The target is a bacterial VRR-NUC domain protein.

Target sequence: MITKPAPLESSIVKAILKYLNSLPECYAVKTYGDAKRAGTPDIDGCLKGRSLKLEVKRPEPYGTPLTKLQAETLERWRKAGAITGVVRSVQDVKELLQKEGVIEK

Starting binder sequence: SKRRELRILYIILRFFDRILRAMMRIRRRSGGSDPELDRIIRRFKRVVIRLYRQYDDLEDELEEEEQQ

The predicted pose of the binder on its target:
């Protein structure tokens, strides 16, 4: 077998948190329990004074669409000014933050 | 225990992931024109996705408990 098993969601989340918490003026945590069930995104944080709300999904072939609750919750946060997105890797997070103008490149 | 259950689930997930990838290789070699195989792959993928969800939820529960 030449392919690896799909990565665990926790591994992706852990890598993203390590990256985010390495940035100046950034603090981020993983969402658990009742808050997660109520639709709070998987990663919750603050970067340079802006709220940061990220849903984490596995890469294909195991990607799932956002639930209606997840999509509605992210949109409410986005409209309120938060940095929001669906990410599958640290690279996705870097691209999102660059697009938002909060990090260089 | 939750840790033992996680270990068992991971073994099962690894095995199912290898099966799914093998089925996808077979489909590619047939040019992707096998409706019955497509249906089997879709159904099996849903099972694997559900098992990953169960694993993730249980792992989150254990991790949260250990932080307290």

All structures and binding outcomes here are computational predictions, and none was measured.

The starting binder was the reference, the design to beat, and the first candidate gave it aspartate in place of Leu20 and isoleucine in place of Tyr55. It ranked far worse. Leu20, on the binder's first helix, had rested against the target's Tyr62, and Tyr55, on the second, against the target's Leu8. The model could not place this candidate reliably, perhaps because a charged carboxylate suits an aromatic surface poorly.

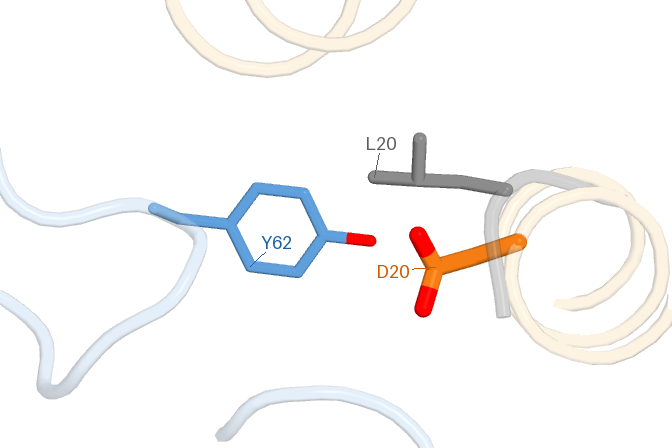
Aspartate (orange) in place of Leu20 (gray), overlaid on the reference pose beside the target's Tyr62 (blue). Only one of the repeated predictions is pictured each time, with dashes for its possible hydrogen bonds; the text goes by what most predictions agree on, which may be fewer bonds.

With proline in place of Arg18 and glutamate in place of Asp56, computed binding went down. Arg18 had touched the target's Met1, whereas proline, which tends to disrupt helices, only grazed Thr3. Glu56 stayed near the like charge of the target's Glu9 but lacked the aspartate's salt bridge to Arg58. Elsewhere, the binder's Asp17 traded its hydrogen bond to Tyr62 for a bridge to Arg58.

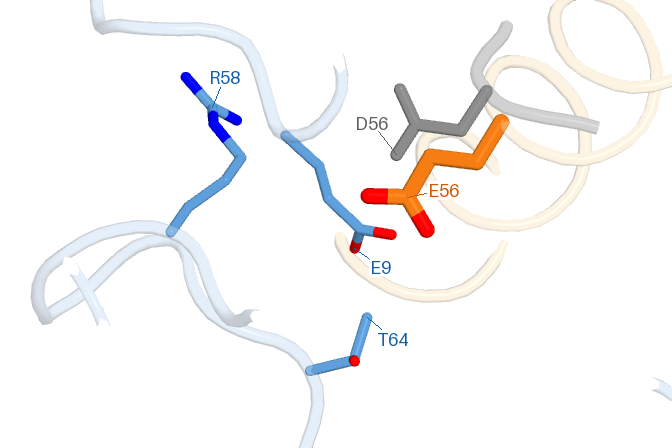
Glutamate in place of Asp56, with the target's Glu9, Arg58 and Thr64.

Glutamate in place of both Leu20 and Asp60 ranked worse, leaving no dependable pose. The binder's Asp60 had formed salt bridges with the target's Lys30 and Lys36. Glutamate kept that charge, so either its extra length or the acid introduced near Tyr62 may have been at fault.

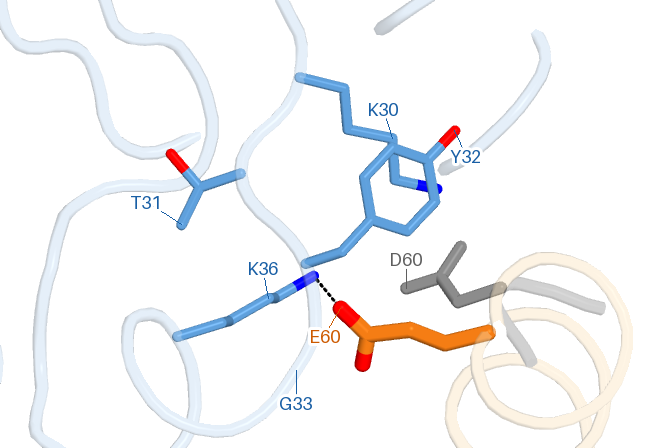
Glutamate in place of Asp60, with the target's Lys30, Tyr32 and Lys36.

The predicted effect of tryptophan in place of Asp60 and phenylalanine in place of Glu64 was strongly negative. Both original residues had lain against the target's Tyr32. The new arrangement was uncertain, but tryptophan could not have kept the salt bridges to the target's lysines.

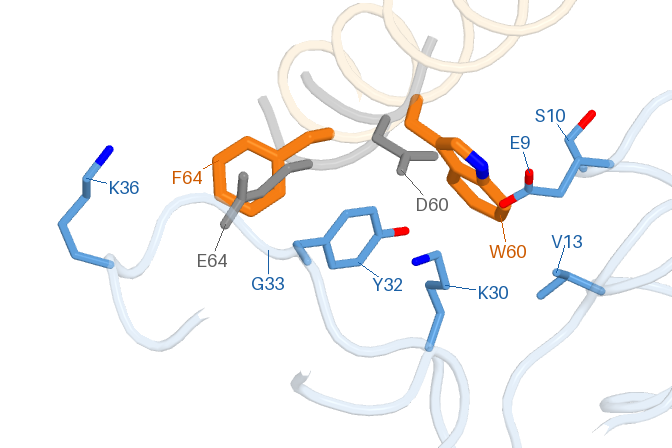
Tryptophan in place of Asp60 and phenylalanine in place of Glu64, with the target's Lys30, Tyr32 and Lys36.

A candidate with serine in place of Asp17 and aspartate in place of Glu63 was less likely to bind, by the model. Asp17 had hydrogen-bonded to the target's Tyr62, while Glu63 had paired with Lys30 and hydrogen-bonded to Tyr32. No convincing pose emerged, and the shorter side chains may have fallen short of these partners.

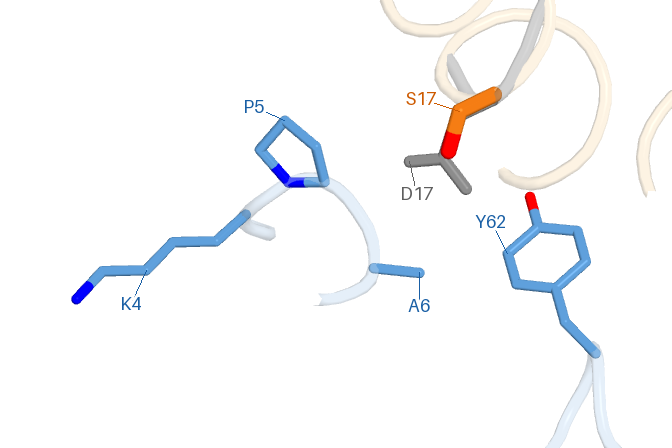
Serine in place of Asp17, overlaid on the reference pose near the target's Pro5, Ala6 and Tyr62.

Asparagine in place of both Arg21 and Asp60 sent computed binding far down, with no reliable placement. Arg21 had only brushed the target's loops at Thr3 to Ala6 and at Pro61 and Tyr62. Asparagine nearly matches aspartate in shape but is neutral, so the charge at binder position 60 may have mattered.

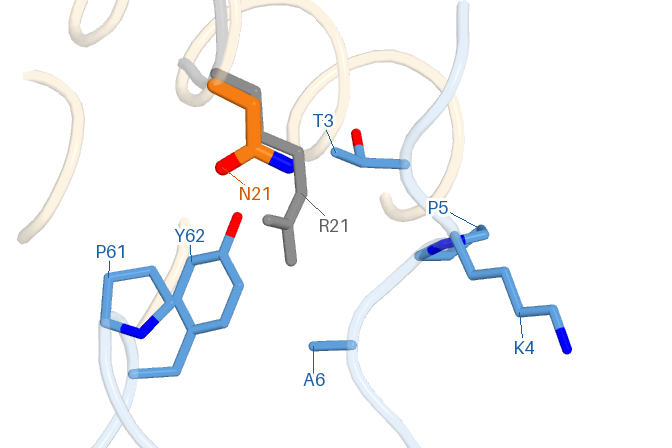
Asparagine in place of Arg21, overlaid on the reference pose near the target's Thr3 to Ala6, Pro61 and Tyr62.

Next came asparagine in place of Asp17 and glutamine in place of Arg21, which ranked far worse. The swaps neutralized neighboring charges on the first helix, facing the target's Tyr62. Amides can still hydrogen-bond, so charge or reach may have been missed, though the pose was too doubtful to tell.

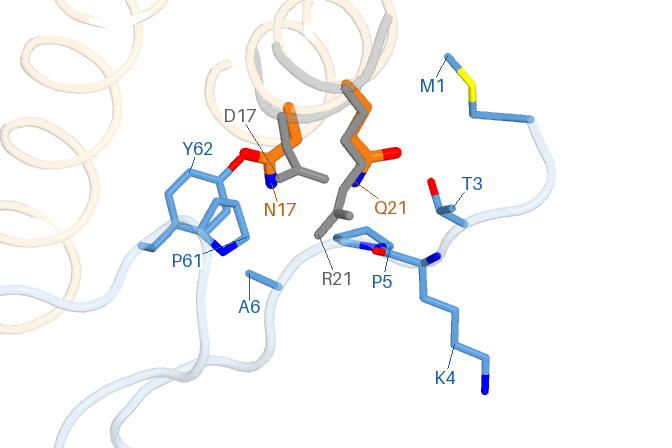
Asparagine in place of Asp17 and glutamine in place of Arg21, overlaid on the reference pose near the target's Pro5 and Tyr62.

Tyrosine in place of Leu20, with arginine in place of Gln67, ranked better and became the reference. Tyr20 covered the target's Pro61 as well as Tyr62, and aromatic rings generally sit well against proline. Arg67 leaned on the target's Tyr32 without the glutamine's hydrogen bond. The binder's Lys45 also gained a salt bridge to Glu60 and a hydrogen bond to the Pro61 backbone. Neither swap could be credited alone.

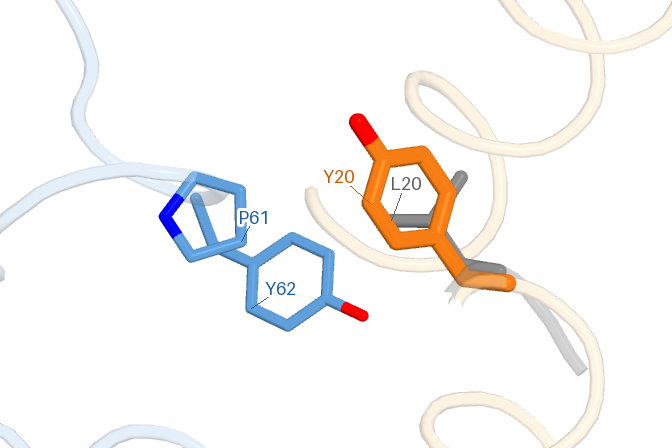
Tyrosine in place of Leu20, with the target's Pro61 and Tyr62.

Glutamate in place of Lys45 and leucine in place of Glu63 made binding far less likely, by the model, which found no trustworthy pose. The first swap put an acid where lysine had paired with the target's Glu60, and the second removed a partner of the target's Lys30 and Tyr32. Either could plausibly have undone the fit.

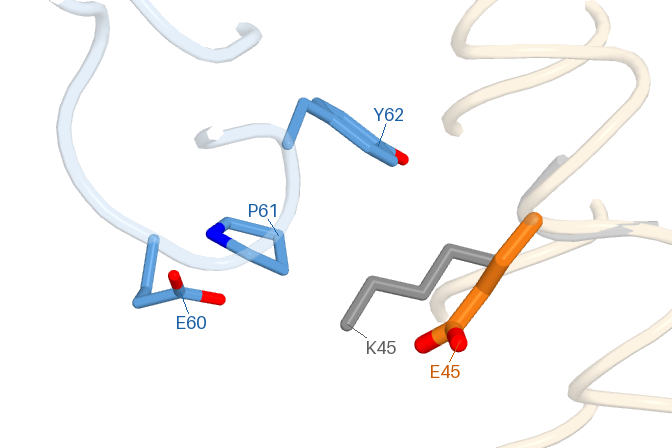
Glutamate in place of Lys45, overlaid on the reference pose by the target's Glu60, Pro61 and Tyr62.

Computed binding fell steeply with methionine in place of Tyr52 and valine in place of Glu63. Tyr52, on the second helix, had nestled among the target's Leu8, Arg58 and Tyr62 and hydrogen-bonded to the Ala6 backbone. The pose became uncertain, and valine could have made neither of Glu63's polar interactions.

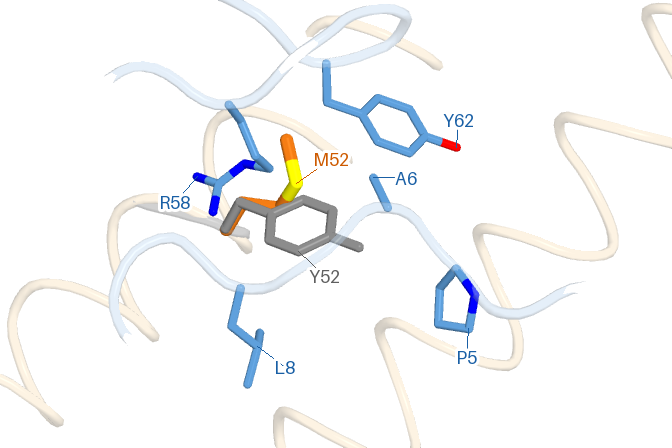
Methionine in place of Tyr52, overlaid on the reference pose among the target's Ala6, Leu8, Arg58 and Tyr62.

Lysine in place of Arg28 and leucine in place of Tyr52 left the ranking about the same, and the reference stood. Neither residue at binder position 28 touched the target consistently. Leu52 kept the packing against Arg58 and Tyr62 but lost Leu8 and the bond to Ala6. Tyrosine therefore seemed dispensable, which cast suspicion on the preceding candidate's Val63.

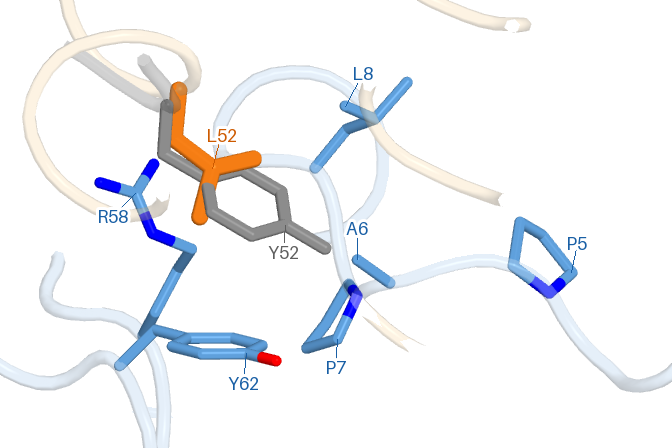
Leucine in place of Tyr52, with the target's Ala6, Leu8, Arg58 and Tyr62.

For leucine in place of Ile49 and tryptophan in place of Glu64, the predicted effect was positive, and both swaps were carried forward. Leu49 met the target's Tyr62 and Trp64 met Tyr32, as their predecessors had. The broad indole ring may have covered Tyr32 better, although the contacts did not clearly explain the gain, and the binder's Lys45 even lost its salt bridge.

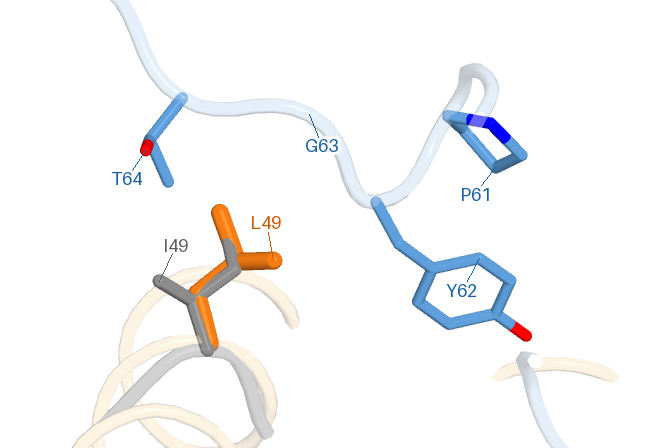
Leucine in place of Ile49, with the target's Pro61 to Thr64.

Histidine in place of Arg21 and arginine in place of Trp64 ranked far worse and could not be placed with confidence. In the reference, Arg21 lay along the target's Thr3, Lys4 and Pro5 and hydrogen-bonded to the Thr3 backbone. Histidine probably lacked that reach, and the other swap took the aromatic ring away from the target's Tyr32.

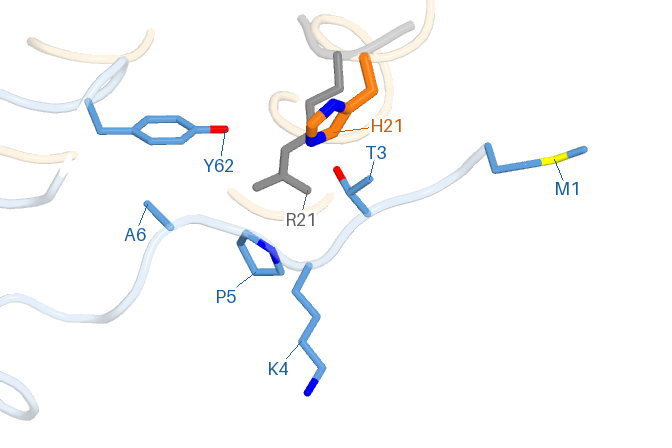
Histidine in place of Arg21, overlaid on the reference pose near the target's Thr3, Lys4 and Pro5.

With serine in place of Arg21 and glutamate in place of Leu49, computed binding dropped sharply. No dependable pose was found. Serine was probably too short to follow the target's N-terminal loop, while glutamate brought a negative charge to Tyr62, in the same loop as the target's Glu60.

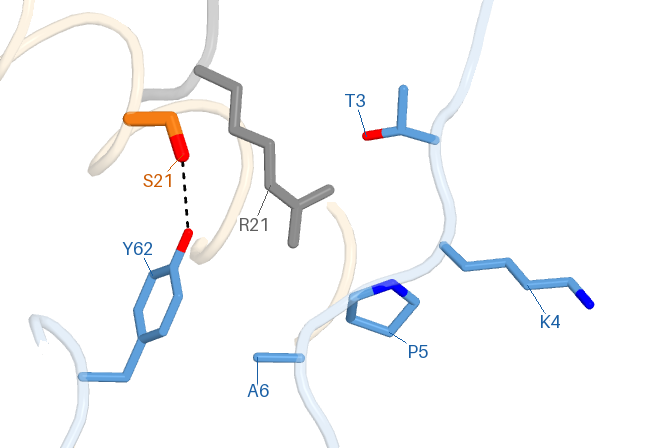
Serine in place of Arg21, with the target's Thr3 to Ala6 and Tyr62.

The candidate carrying alanine in place of Arg14 and arginine in place of Leu49 was much less likely to bind, by the model. Arg49 nevertheless formed a salt bridge with the target's Glu60 and hydrogen bonds to the Pro61 and Gly63 backbone. Ala14 scarcely reached the target's Pro5, where Arg14 had rested, and the binder's Asp17, Arg21 and Lys45 each gave up an interaction. Those losses may have outweighed the new bonds.

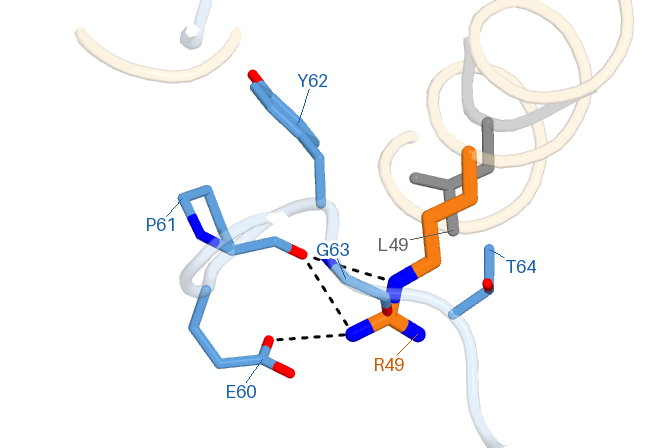
Arginine in place of Leu49, with the target's Glu60 to Thr64.

Phenylalanine in place of Arg25 and histidine in place of Tyr55 had little predicted effect and were not kept. Arg25 had only skimmed the target's Ile2, and Phe25 found no lasting partner. His55 lay against the target's Leu8 as tyrosine had, suggesting that a smaller ring sufficed.

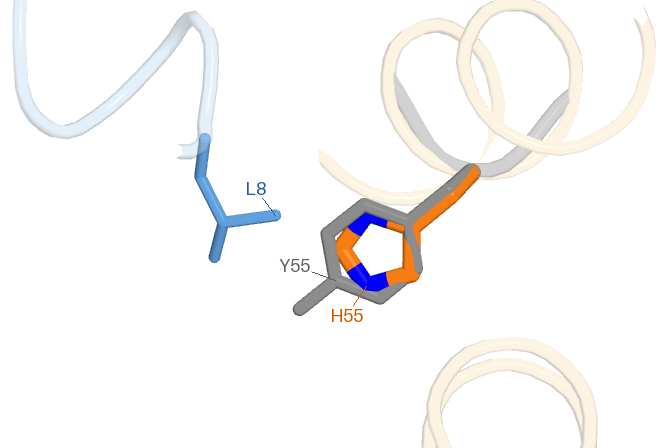
Histidine in place of Tyr55, with the target's Leu8.

Computed binding went up with asparagine in place of Arg25 and arginine in place of Lys45, and both swaps were kept. Asn25 settled against the target's Met1 and Ile2 and hydrogen-bonded to the Ile2 backbone. Arg45 kept the lysine's bond to the Pro61 backbone, added one to Gly63 and restored the salt bridge to Glu60. Its guanidinium group can serve several acceptors at once, though either swap may have contributed.

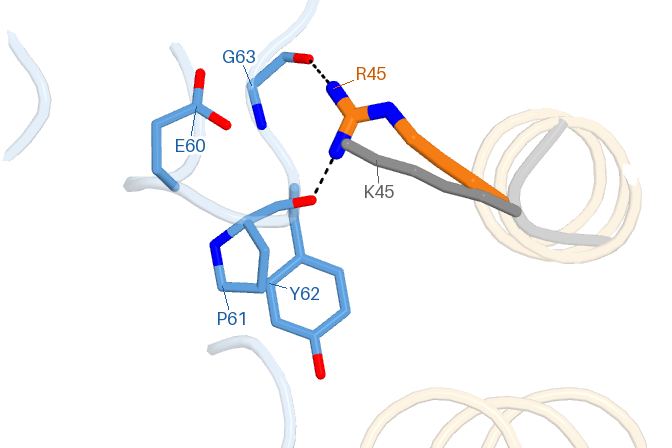
Arginine in place of Lys45, with the target's Glu60 to Gly63.

That candidate was the best overall, ranking far better than the start, with a confidently modelled interface. It carried Tyr20, Asn25, Arg45, Leu49, Trp64 and Arg67.

Final binder sequence: SKRRELRILYIILRFFDRIYRAMMNIRRRSGGSDPELDRIIRRFRRVVLRLYRQYDDLEDELEWEERQ

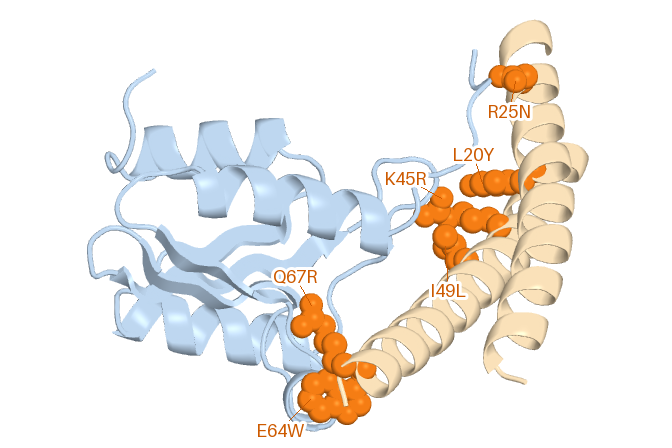
The final complex, with the target pale blue, the binder pale orange and side chains that differ from the start as orange spheres.

Because swaps came in pairs, preferences at single positions remain inferences. Around the target's Pro61 and Tyr62, the predictions favor an aromatic residue at binder position 20, hydrophobic side chains at 48, 49 and 52, aspartate at 17 for its hydrogen bond, and arginine at 45 reaching Glu60. Along the target's N-terminal loop, they favor long arginines at 14 and 21 and a backbone-bonding asparagine at 25, with a ring at 55 against Leu8.

Further along the second helix, the predictions favor Asp56 facing the target's Arg58, Asp60 facing Lys30 and Lys36, Glu63 facing Lys30 and Tyr32, and tryptophan at 64 and arginine at 67 against Tyr32. They argue against acids at 20, 45 or 49, proline at 18, and shortening Arg14 or Arg21. Every candidate that altered the binder's Asp17, Asp56, Asp60 or Glu63 also ranked worse, even when the charge was preserved.